An antibody Fv against a clostridial helix-turn-helix regulator

A surface that mixes hydrophobic side chains with amides and charges poses a double problem: a binder must cover the nonpolar groups while compensating the polar ones for the water they lose. The site considered here, on a helix-turn-helix transcriptional regulator from Clostridium, is such a surface, built from helices and adjoining loops. All structures and binding outcomes described here are computational predictions, and none comes from an assay.

Target sequence: MFSNLKTLRIDNSISVDQMKDLLGLKTKAAYYKKESGSVKFTLHEAKKISDFFKLSIEQIFFDSHVPNKNYNTII

Starting Fv: VH: EVKLLESGGGLVQPGGSLKLSCAASGFSFRFFFMNWVRQAPGKGLEWIGEIDSTGTTINYTPSLKDKFIISRDNAKNTLYLQMIKVRSEDTALYYCVRGTNFIEQLQSWGQGTLVTVSA VL: QAVVTQESALTTSPGETVTLTCRSSTGAVADGHYANWVQEKPDHLFTGLIGGTSYRTPGVPARFSGSLIGDKAALTITGAQTEDEAIYFCALLISGTWVFGGGTKLTVL

Folding the sequences together gives this model.
């Protein structure tokens, strides 16, 4: 679930139809599956969304403030 | 429902300082550009400036840039306007305005807070 | 330095179509100026109606539309209603600065 993306869409009053058209998807269902996390966004789709909302990919697609234990956490 | 509530207005002497606040609710404040706009008595609207979602980029009306400091605290969902060395012409209603992310729009307005600069 | 100019006052009647205009001293108004229309009602109640020339804020009645007409931005009210009596400000984004017009007082008689 991409909670930040959903929040941004709702807070800006952007319809699922608008998001579908932005990404060139044929159906609302195709968009819902990506926003829910059931189907992956492509890098190009993520870039289009980032440009549209004028926010970074990190701000949009990382919907948790749970600390990230990736490369920056050297054990 | 988007709600913007300005506060901190009041009577101030010329040369004084004042810090206005805008409490935001009903949306995820941390994602939005925010604006300050003022209206002097019997006058039109004047845009003071904007601040980006993270507080990194702040743009002002050029003639006002030395008079105001815009800041934000995303943890408190609050926008600020610091007024510096106020003058009588700074007497106005000061409005907090939320933009949108996808288009340049001054969409949602607060009710304003009155600043009166009296000699 | 840029000046944005609007009609100072217009009068219309219920059911009529009225168009408010917004001109820039810097030249023709284009989509890159992102024309905004803001309604002021008593007591200092401001509502953003239109942004980006023609984007209607959700919840704003469909009788309000924004466009470019010639070298100006325009707000058209198709079938004006008595509650549309208000002051209407336009704003243009010019060189990174929002510049407001002086406002148009619309009277609906």
């Amino acid at each position: 679930m991409f909670s930040n993306l959903k929040t941004l869409r709702i807070d800006n009053s952007i319809s699922v139809d608008q998001m579908k058209d932005l990404l060139g998807l044929k159906t609302k269902a195709a968009y819902y599956k990506k926003e829910s996390g059931s189907v992956k966004f492509t890098l190009h789709e993520a870039k289009k969304i980032s440009d549209f909302f004028k926010l970074s990919i990190e701000q949009i697609f990382f919907d948790s403030h749970v600390p990230n234990k990736n490369y920056n956490t050297i054990i | 429902e988007v709600k913007l509530l300005e506060s901190g207005g009041g009577l101030v002497q010329p040369g004084g300082s004042l810090k206005l606040s805008c409490a935001a609710s009903g949306f995820s404040f941390r994602f939005f550009f925010m604006n300050w706009v003022r209206q002097a008595p019997g006058k039109g609207l004047e845009w003071i400036g904007e601040i980006d979602s993270t507080g990194t980029t702040i743009n002002y009306t050029p003639s006002l840039k030395d008079k105001f400091i815009i800041s934000r605290d995303n943890a408190k969902n609050t926008l600020y306007l610091q007024m510096i060395k106020v003058r009588s012409e700074d007497t106005a209603l000061y409005y907090c305005v939320r933009g949108t992310n996808f288009i340049e729009q001054l969409q949602s307005w607060g009710q304003g807070t009155l600043v009166t600069v009296s000699a | 330095q840029a000046v944005v100019t609007q009609e100072s006052a217009l009068t219309t009647s219920p059911g009529e179509t009225v168009t408010l205009t917004c001109r820039s001293s810097t030249g023709a108004v284009a989509d890159g100026h992102y024309a905004n229309w803001v309604q002021e009602k008593p007591d200092h109640l401001f509502t953003g109606l239109i942004g980006g020339t023609s984007y209607r804020t959700p919840g704003v009645p469909a009788r309000f539309s924004g466009s470019l007409i010639g070298d100006k931005a325009a707000l058209t009210i198709t079938g004006a209603q008595t509650e549309d009596e208000a002051i209407y400000f336009c704003a243009l984004l010019i060189s990174g600065t929002w510049v407001f017009g002086g406002g148009t007082k619309l009277t609906v008689l």

Residues are numbered sequentially along each chain, not by an antibody convention. The target offers nonpolar surface at Leu8, Ile14, Phe52, Phe53 and Leu55, interspersed with Asn4, Thr7, Asp11, Asn12, Ser13, Lys54 and Gln59. Each trial modifies the best design so far, called the baseline, and is judged against it.

1. With heavy-chain S28A/T100L, the binder is now predicted to bind the target more readily. Position 28, in CDR-H1, hydrogen-bonds to target Asp11 through its backbone, so alanine keeps the bond that serine makes. In CDR-H3, Leu100 only grazes target Asn12, as threonine does. Both substitutions replace a hydroxyl-bearing side chain with a nonpolar one, but the contacts neither explain the gain nor assign it to either. The pair enters the baseline.

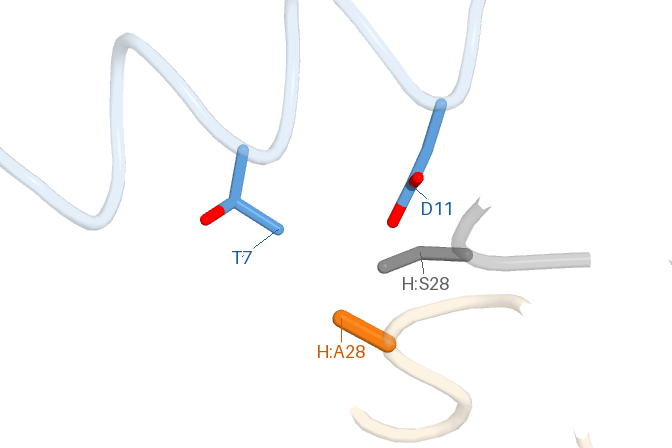
Heavy-chain S28A beside target Thr7 and Asp11, with the old side chain in gray, the new one in orange and target residues in blue. These views use one predicted model apiece and draw its polar contacts as dashes; the text counts only contacts that most of the models share.

2. What is modeled in this case is heavy-chain F31L/I103Q, and it appears to impair binding severely. In the baseline, Phe31 of CDR-H1 lies against target Asn4, Leu8 and Leu55, whereas Ile103 of CDR-H3 has no persistent contact with the target. The variant cannot be placed reliably on the site, and this trial alone cannot separate the loss of an aromatic ring from the introduction of a polar amide. The baseline stands.

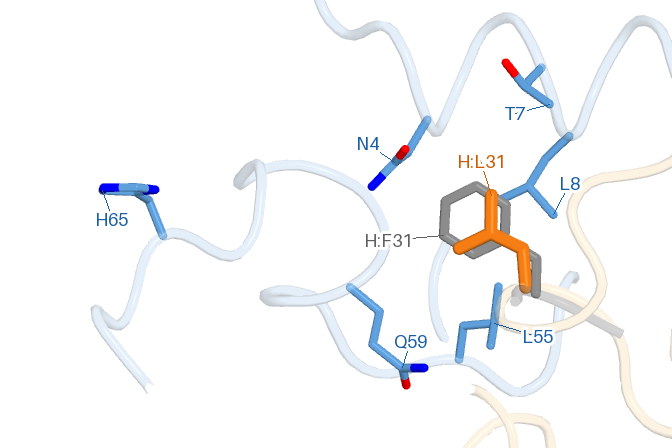
Heavy-chain F31L with target Asn4, Thr7, Leu8, Leu55, Gln59 and His65.

3. Taken as a pair, heavy-chain F33W/F102I appears to disfavor predicted binding strongly. Phe102 of CDR-H3 normally rests on target Asn12, Ile14 and Phe52, a largely nonpolar patch suited to a broad ring, while Phe33 of CDR-H1 makes no consistent contact. With one aromatic side chain enlarged and the other replaced, no dependable bound arrangement emerges. Neither substitution is kept.

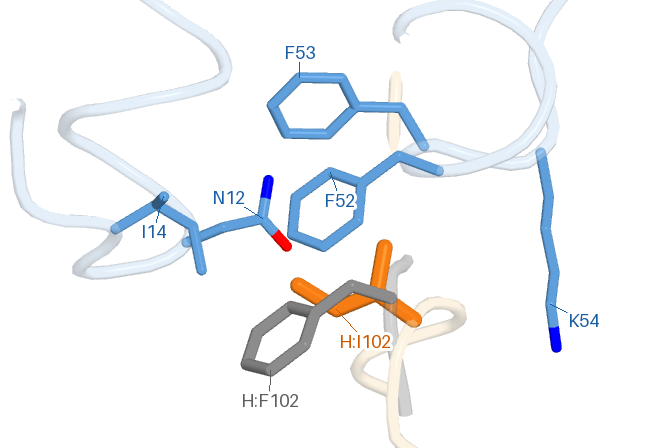
Heavy-chain F102I with target Asn12, Ile14, Phe52, Phe53 and Lys54.

4. Carrying heavy-chain F31L/N101Q, the binder is expected to engage the target more readily. Leu31 stays against target Asn4 and Leu8 but here falls short of Leu55. In CDR-H3, Asn101 packs against and hydrogen-bonds to target Asn12 and Phe53; Gln101 instead lies against target Lys54 and bonds to it through its own backbone. Both substitutions join the baseline, with their separate contributions unresolved. Since leucine is acceptable at position 31 here, suspicion for trial 2 shifts toward I103Q.

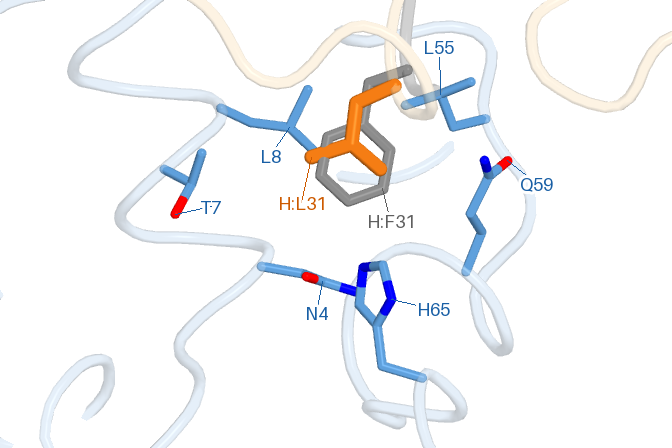
Heavy-chain F31L among target Asn4, Thr7, Leu8, Leu55, Gln59 and His65.

5. The substitution modeled here is heavy-chain I103Q, and it appears to weaken binding greatly. Although Ile103 has no stable contact with the target, glutamine in its place leaves the complex without a reliable structure. One inference is that the hydrophobic side chain supports the shape of CDR-H3 from within the antibody. This change could account for trial 2, and Ile103 is retained.

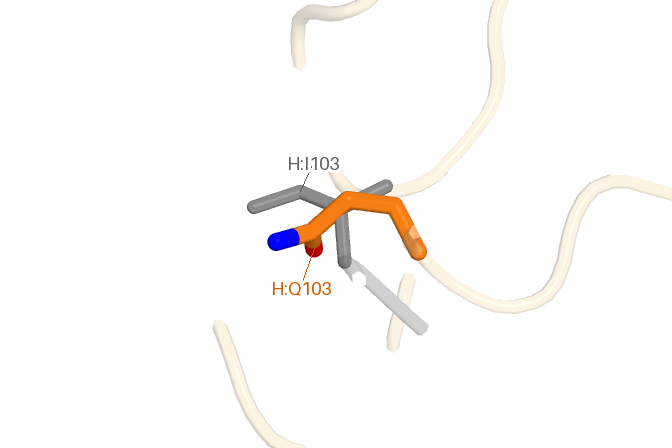
Heavy-chain I103Q, with no target residue near enough to be drawn.

6. Taken on its own, heavy-chain L31I appears to disfavor modeled binding sharply. Leu31 sits against target Asn4 and Leu8, but the isoleucine variant finds no well-defined placement. Because the isomers share size and hydrophobicity, shape is the likely cause: isoleucine branches at the β-carbon, close to the backbone, whereas leucine and phenylalanine branch one carbon farther out. The baseline keeps Leu31.

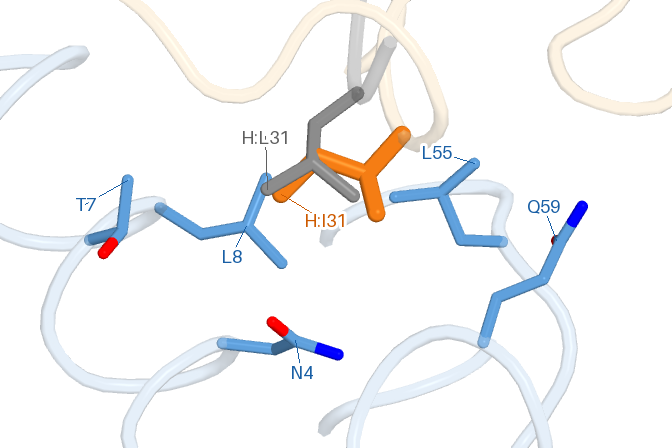
Heavy-chain L31I with target Asn4, Thr7, Leu8, Leu55 and Gln59.

7. With heavy-chain G99Y, the binder is now computed to bind more readily. Neither glycine nor tyrosine at this CDR-H3 position touches the target consistently. Elsewhere, light-chain Pro58 of CDR-L2 settles against target Ser13, recovering a contact seen in the starting design. Tyrosine may restrict the loop or fill space within the Fv, which would make its benefit indirect. Tyr99 is carried forward.

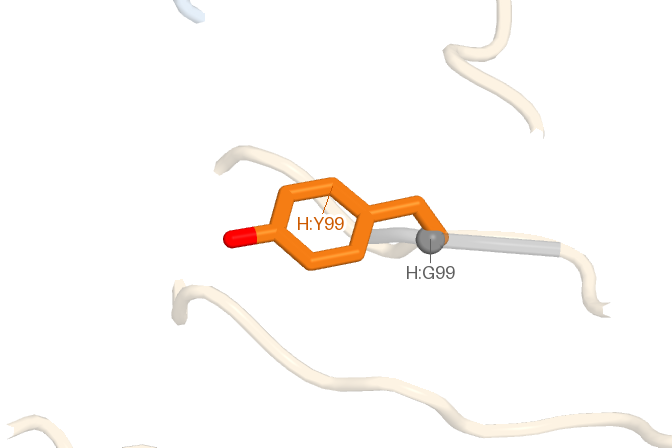
Heavy-chain G99Y with the two designs superposed and no target residue within drawing range.

8. What is modeled next is the heavy-chain reversion Q101N, and it appears to impair binding. Asparagine packs against target Lys54 and Leu55 but lacks the backbone hydrogen bond that Gln101 makes to Lys54. Heavy-chain Phe102 gains contact with target Phe53, while heavy-chain Arg98 loses its bond to the backbone of target Asp11. Glutamine's extra methylene plausibly lets CDR-H3 sit where these hydrogen bonds can form, and the added packing does not seem to compensate. Gln101 stays.

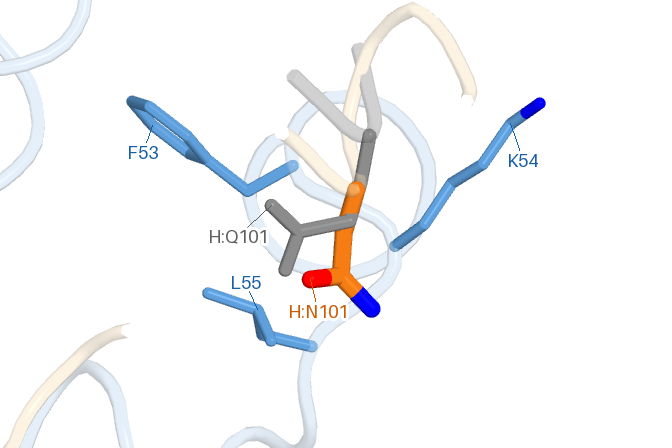
Heavy-chain Q101N with target Phe53, Lys54 and Leu55.

9. Taken together, heavy-chain F27P/R98E appears to be highly unfavorable to predicted binding. In the baseline, Phe27 of CDR-H1 brushes target Asp11, and Arg98 of CDR-H3 hydrogen-bonds to that residue's backbone. The variant yields no trustworthy complex. Glutamate removes a hydrogen-bond donor and would bring negative charge near the aspartate, while proline may distort CDR-H1. Either could be responsible, and both are discarded.

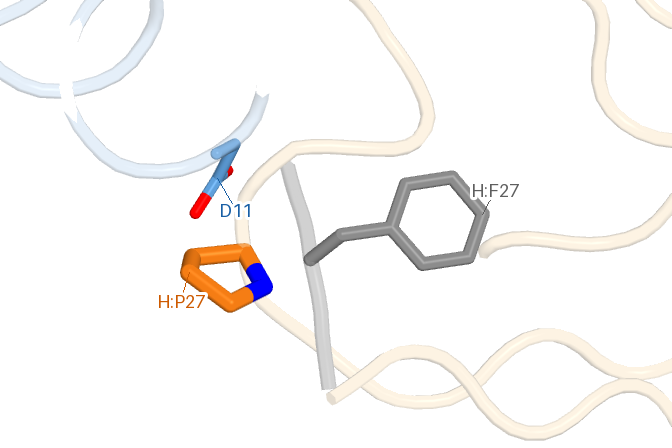
Heavy-chain F27P near target Asp11, with the variant overlaid on the earlier design's pose.

10. Given heavy-chain R30K/T54R, the binder is predicted to bind far less readily. Arg30 of CDR-H1 hydrogen-bonds to target Asn4, whereas the shorter lysine merely skims Asn4 and Asp63. In CDR-H2, Arg54 preserves threonine's contact with target Gln59 and adds a salt bridge to target Asp63. Meanwhile, heavy-chain Gln101 loses its backbone bond to target Lys54. The new ion pair apparently fails to repay the lost hydrogen bonds, and the baseline is unchanged.

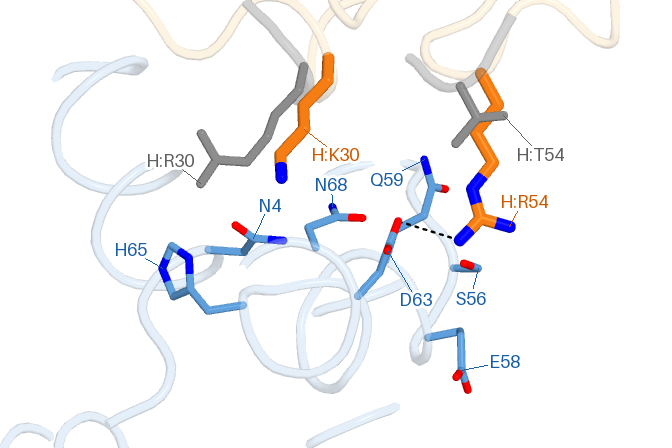
Heavy-chain R30K/T54R with target residues including Asn4, Gln59 and Asp63.

11. The pair modeled in this case is heavy-chain A28S/T54A, and it appears to reduce binding greatly. Ser28 keeps the backbone bond to target Asp11, but Ala54 scarcely reaches target Gln59, against which threonine packs. The binder shifts on the site, and the backbone bond from heavy-chain Gln101 to target Lys54 disappears. Threonine may help brace the orientation, although the reversion at position 28 could also contribute. Neither change is adopted.

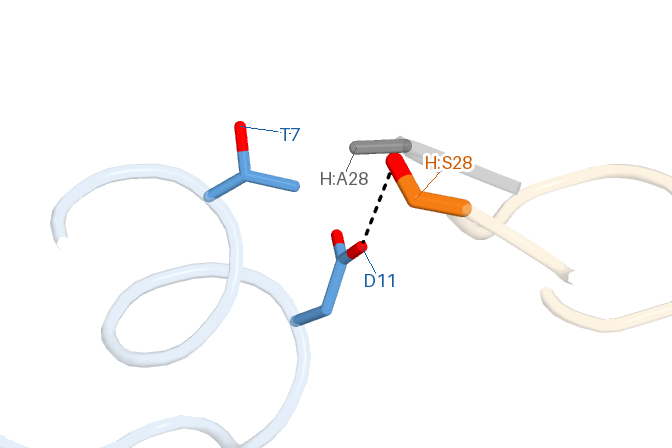
Heavy-chain A28S with target Thr7 and Asp11.

12. On its own, heavy-chain F102I appears to disfavor computed binding strongly. Isoleucine still meets target Asn12, Ile14 and Phe52, and it also reaches Phe53. However, heavy-chain Arg98 loses its bond to the target Asp11 backbone, and heavy-chain Gln101 no longer packs against target Lys54. The flat ring thus seems to position the surrounding loop in a way that a branched aliphatic group cannot. Phe102 remains in the baseline.

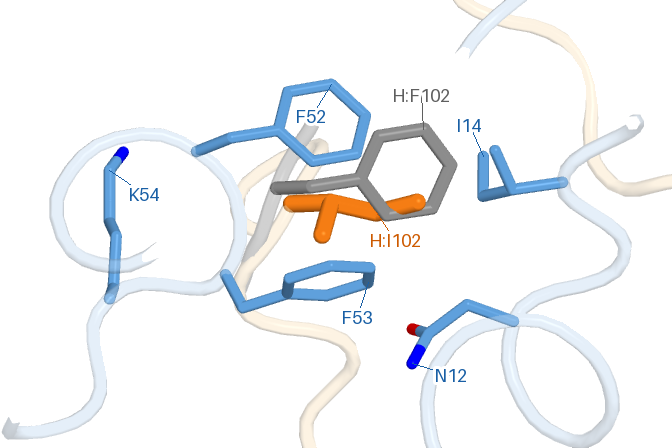
Heavy-chain F102I beside target Asn12, Ile14, Phe52, Phe53 and Lys54.

13. With heavy-chain T54W/L100R, the binder is expected to bind much less readily. Trp54 extends beyond target Gln59 to Glu58 and His65, and Arg100 hydrogen-bonds to the backbone of target Asn12, a residue that leucine only grazes. Yet the binder moves, and heavy-chain Arg98 releases the target Asp11 backbone. Accommodating one or both larger side chains probably displaces the Fv from a better overall fit. The pair is dropped.

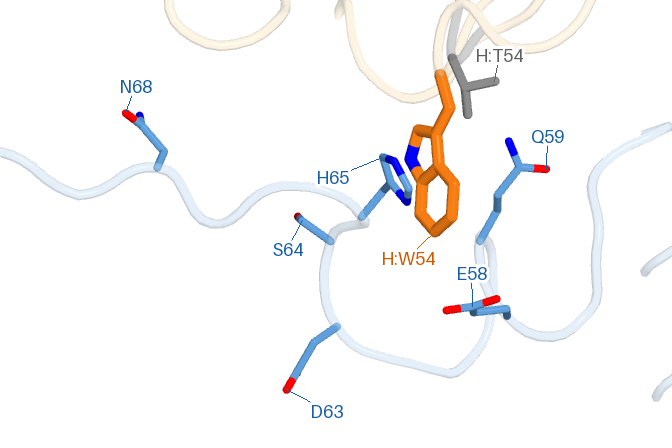
Heavy-chain T54W with target residues including Glu58, Gln59 and His65.

14. What is modeled here is heavy-chain S53A, and it appears to enhance binding. Ser53 of CDR-H2 hydrogen-bonds to target Gln59, while alanine makes only glancing contact with Leu55 and Gln59. In exchange, heavy-chain Gln101 gains a hydrogen bond to the backbone of target Phe53. The serine bond may be worth little once the cost of dehydrating the hydroxyl is paid, and a methyl group may better suit the neighboring target leucine. Ala53 enters the baseline.

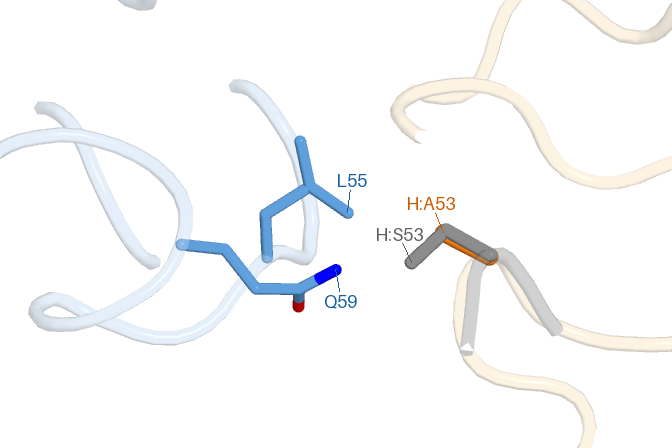
Heavy-chain S53A with target Leu55 and Gln59.

15. Taken jointly, heavy-chain F33W/Q101N appears to disfavor predicted binding severely. Phe33 lightly touches target Lys54 and Leu55, and tryptophan brushes only the latter. Asn101 lies against both but lacks glutamine's hydrogen bonds to target Phe53 and Lys54. As the binder shifts, heavy-chain Leu31 trades target Leu55 for Thr7 and a backbone bond to Gln59, and heavy-chain Phe102 picks up target Phe53. Heavy-chain Phe27 and Arg98 lose their hold on target Asp11. The pattern resembles trial 8, though tryptophan's share is unresolved here, and the baseline stands.

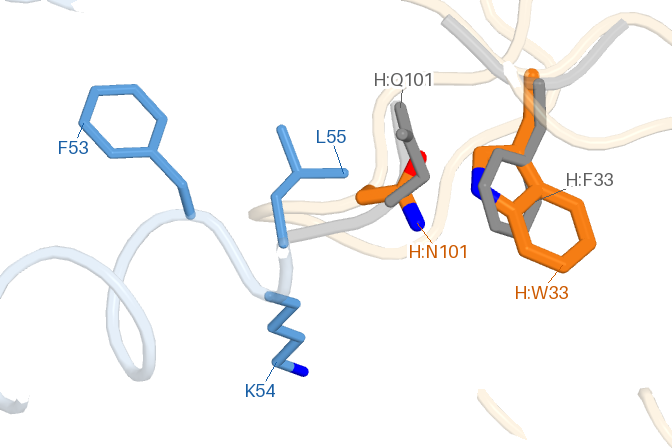
Heavy-chain F33W/Q101N with target Phe53, Lys54 and Leu55, the two designs superposed.

16. With heavy-chain F33W alone, the binder is predicted to bind far less readily. Tryptophan, like phenylalanine, only skims target Lys54 and Leu55, so the differences lie elsewhere. Heavy-chain Leu31 exchanges target Leu55 for Thr7, and heavy-chain Arg98 and Gln101 lose their bonds to the target backbone at Asp11 and Phe53, respectively. The bulkier indole presumably crowds the adjacent loops. Phe33 is retained.

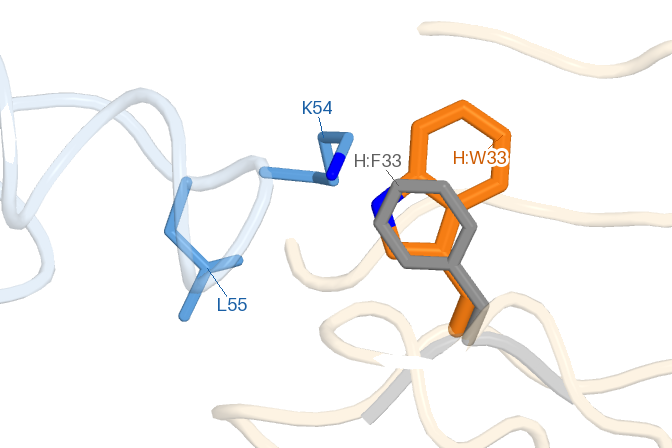
Heavy-chain F33W beside target Lys54 and Leu55.

The best design is therefore that of trial 14, which carries heavy-chain S28A/F31L/S53A/G99Y/T100L/N101Q and an unchanged light chain. Its interface is modeled with confidence, and its predicted binding is far better than that of the starting Fv.

Final Fv: VH: EVKLLESGGGLVQPGGSLKLSCAASGFAFRLFFMNWVRQAPGKGLEWIGEIDATGTTINYTPSLKDKFIISRDNAKNTLYLQMIKVRSEDTALYYCVRYLQFIEQLQSWGQGTLVTVSA VL: QAVVTQESALTTSPGETVTLTCRSSTGAVADGHYANWVQEKPDHLFTGLIGGTSYRTPGVPARFSGSLIGDKAALTITGAQTEDEAIYFCALLISGTWVFGGGTKLTVL

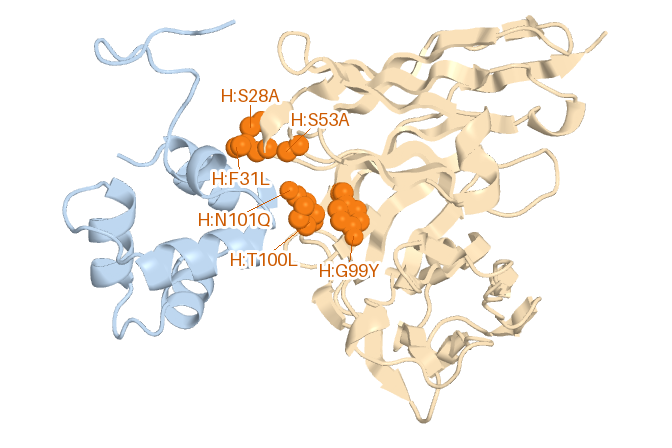
The whole final complex, with the target in pale blue, the binder in pale orange and side chains that differ from the start as orange spheres.

The predictions favor a binder that holds this target mainly through CDR-H1 and CDR-H3. Target Asp11 is a focal point, engaged by the rings of heavy-chain Phe27 and Phe32, the backbone of heavy-chain Ala28 and the side chain of heavy-chain Arg98. Nearby, the preferred arrangement has heavy-chain Arg30 bonding to target Asn4 and heavy-chain Leu31 covering target Asn4, Leu8 and Leu55. In CDR-H3, position 101 favors glutamine's length for hydrogen bonding at target Phe53 and Lys54, and position 102 favors an aromatic ring over target Asn12, Ile14 and Phe52. Heavy-chain Glu104 forms a salt bridge with target Lys54 and light-chain Pro58 rests on target Ser13, although neither is varied.

Around these contacts, the models favor modest heavy-chain side chains near target Gln59, namely Ala53 and Thr54. They also favor heavy-chain Phe33, Tyr99 and Ile103, which matter despite little direct contact. On the heavy chain they disfavor isoleucine at 31 or 102, tryptophan at 33, asparagine at 101 and glutamine at 103; the evidence against Pro27, Lys30, Glu98, Arg100 and replacements of Thr54 comes only from paired substitutions. Above all, they favor preserving the hydrogen bonds of heavy-chain Arg98 and Gln101 over adding contacts at their expense.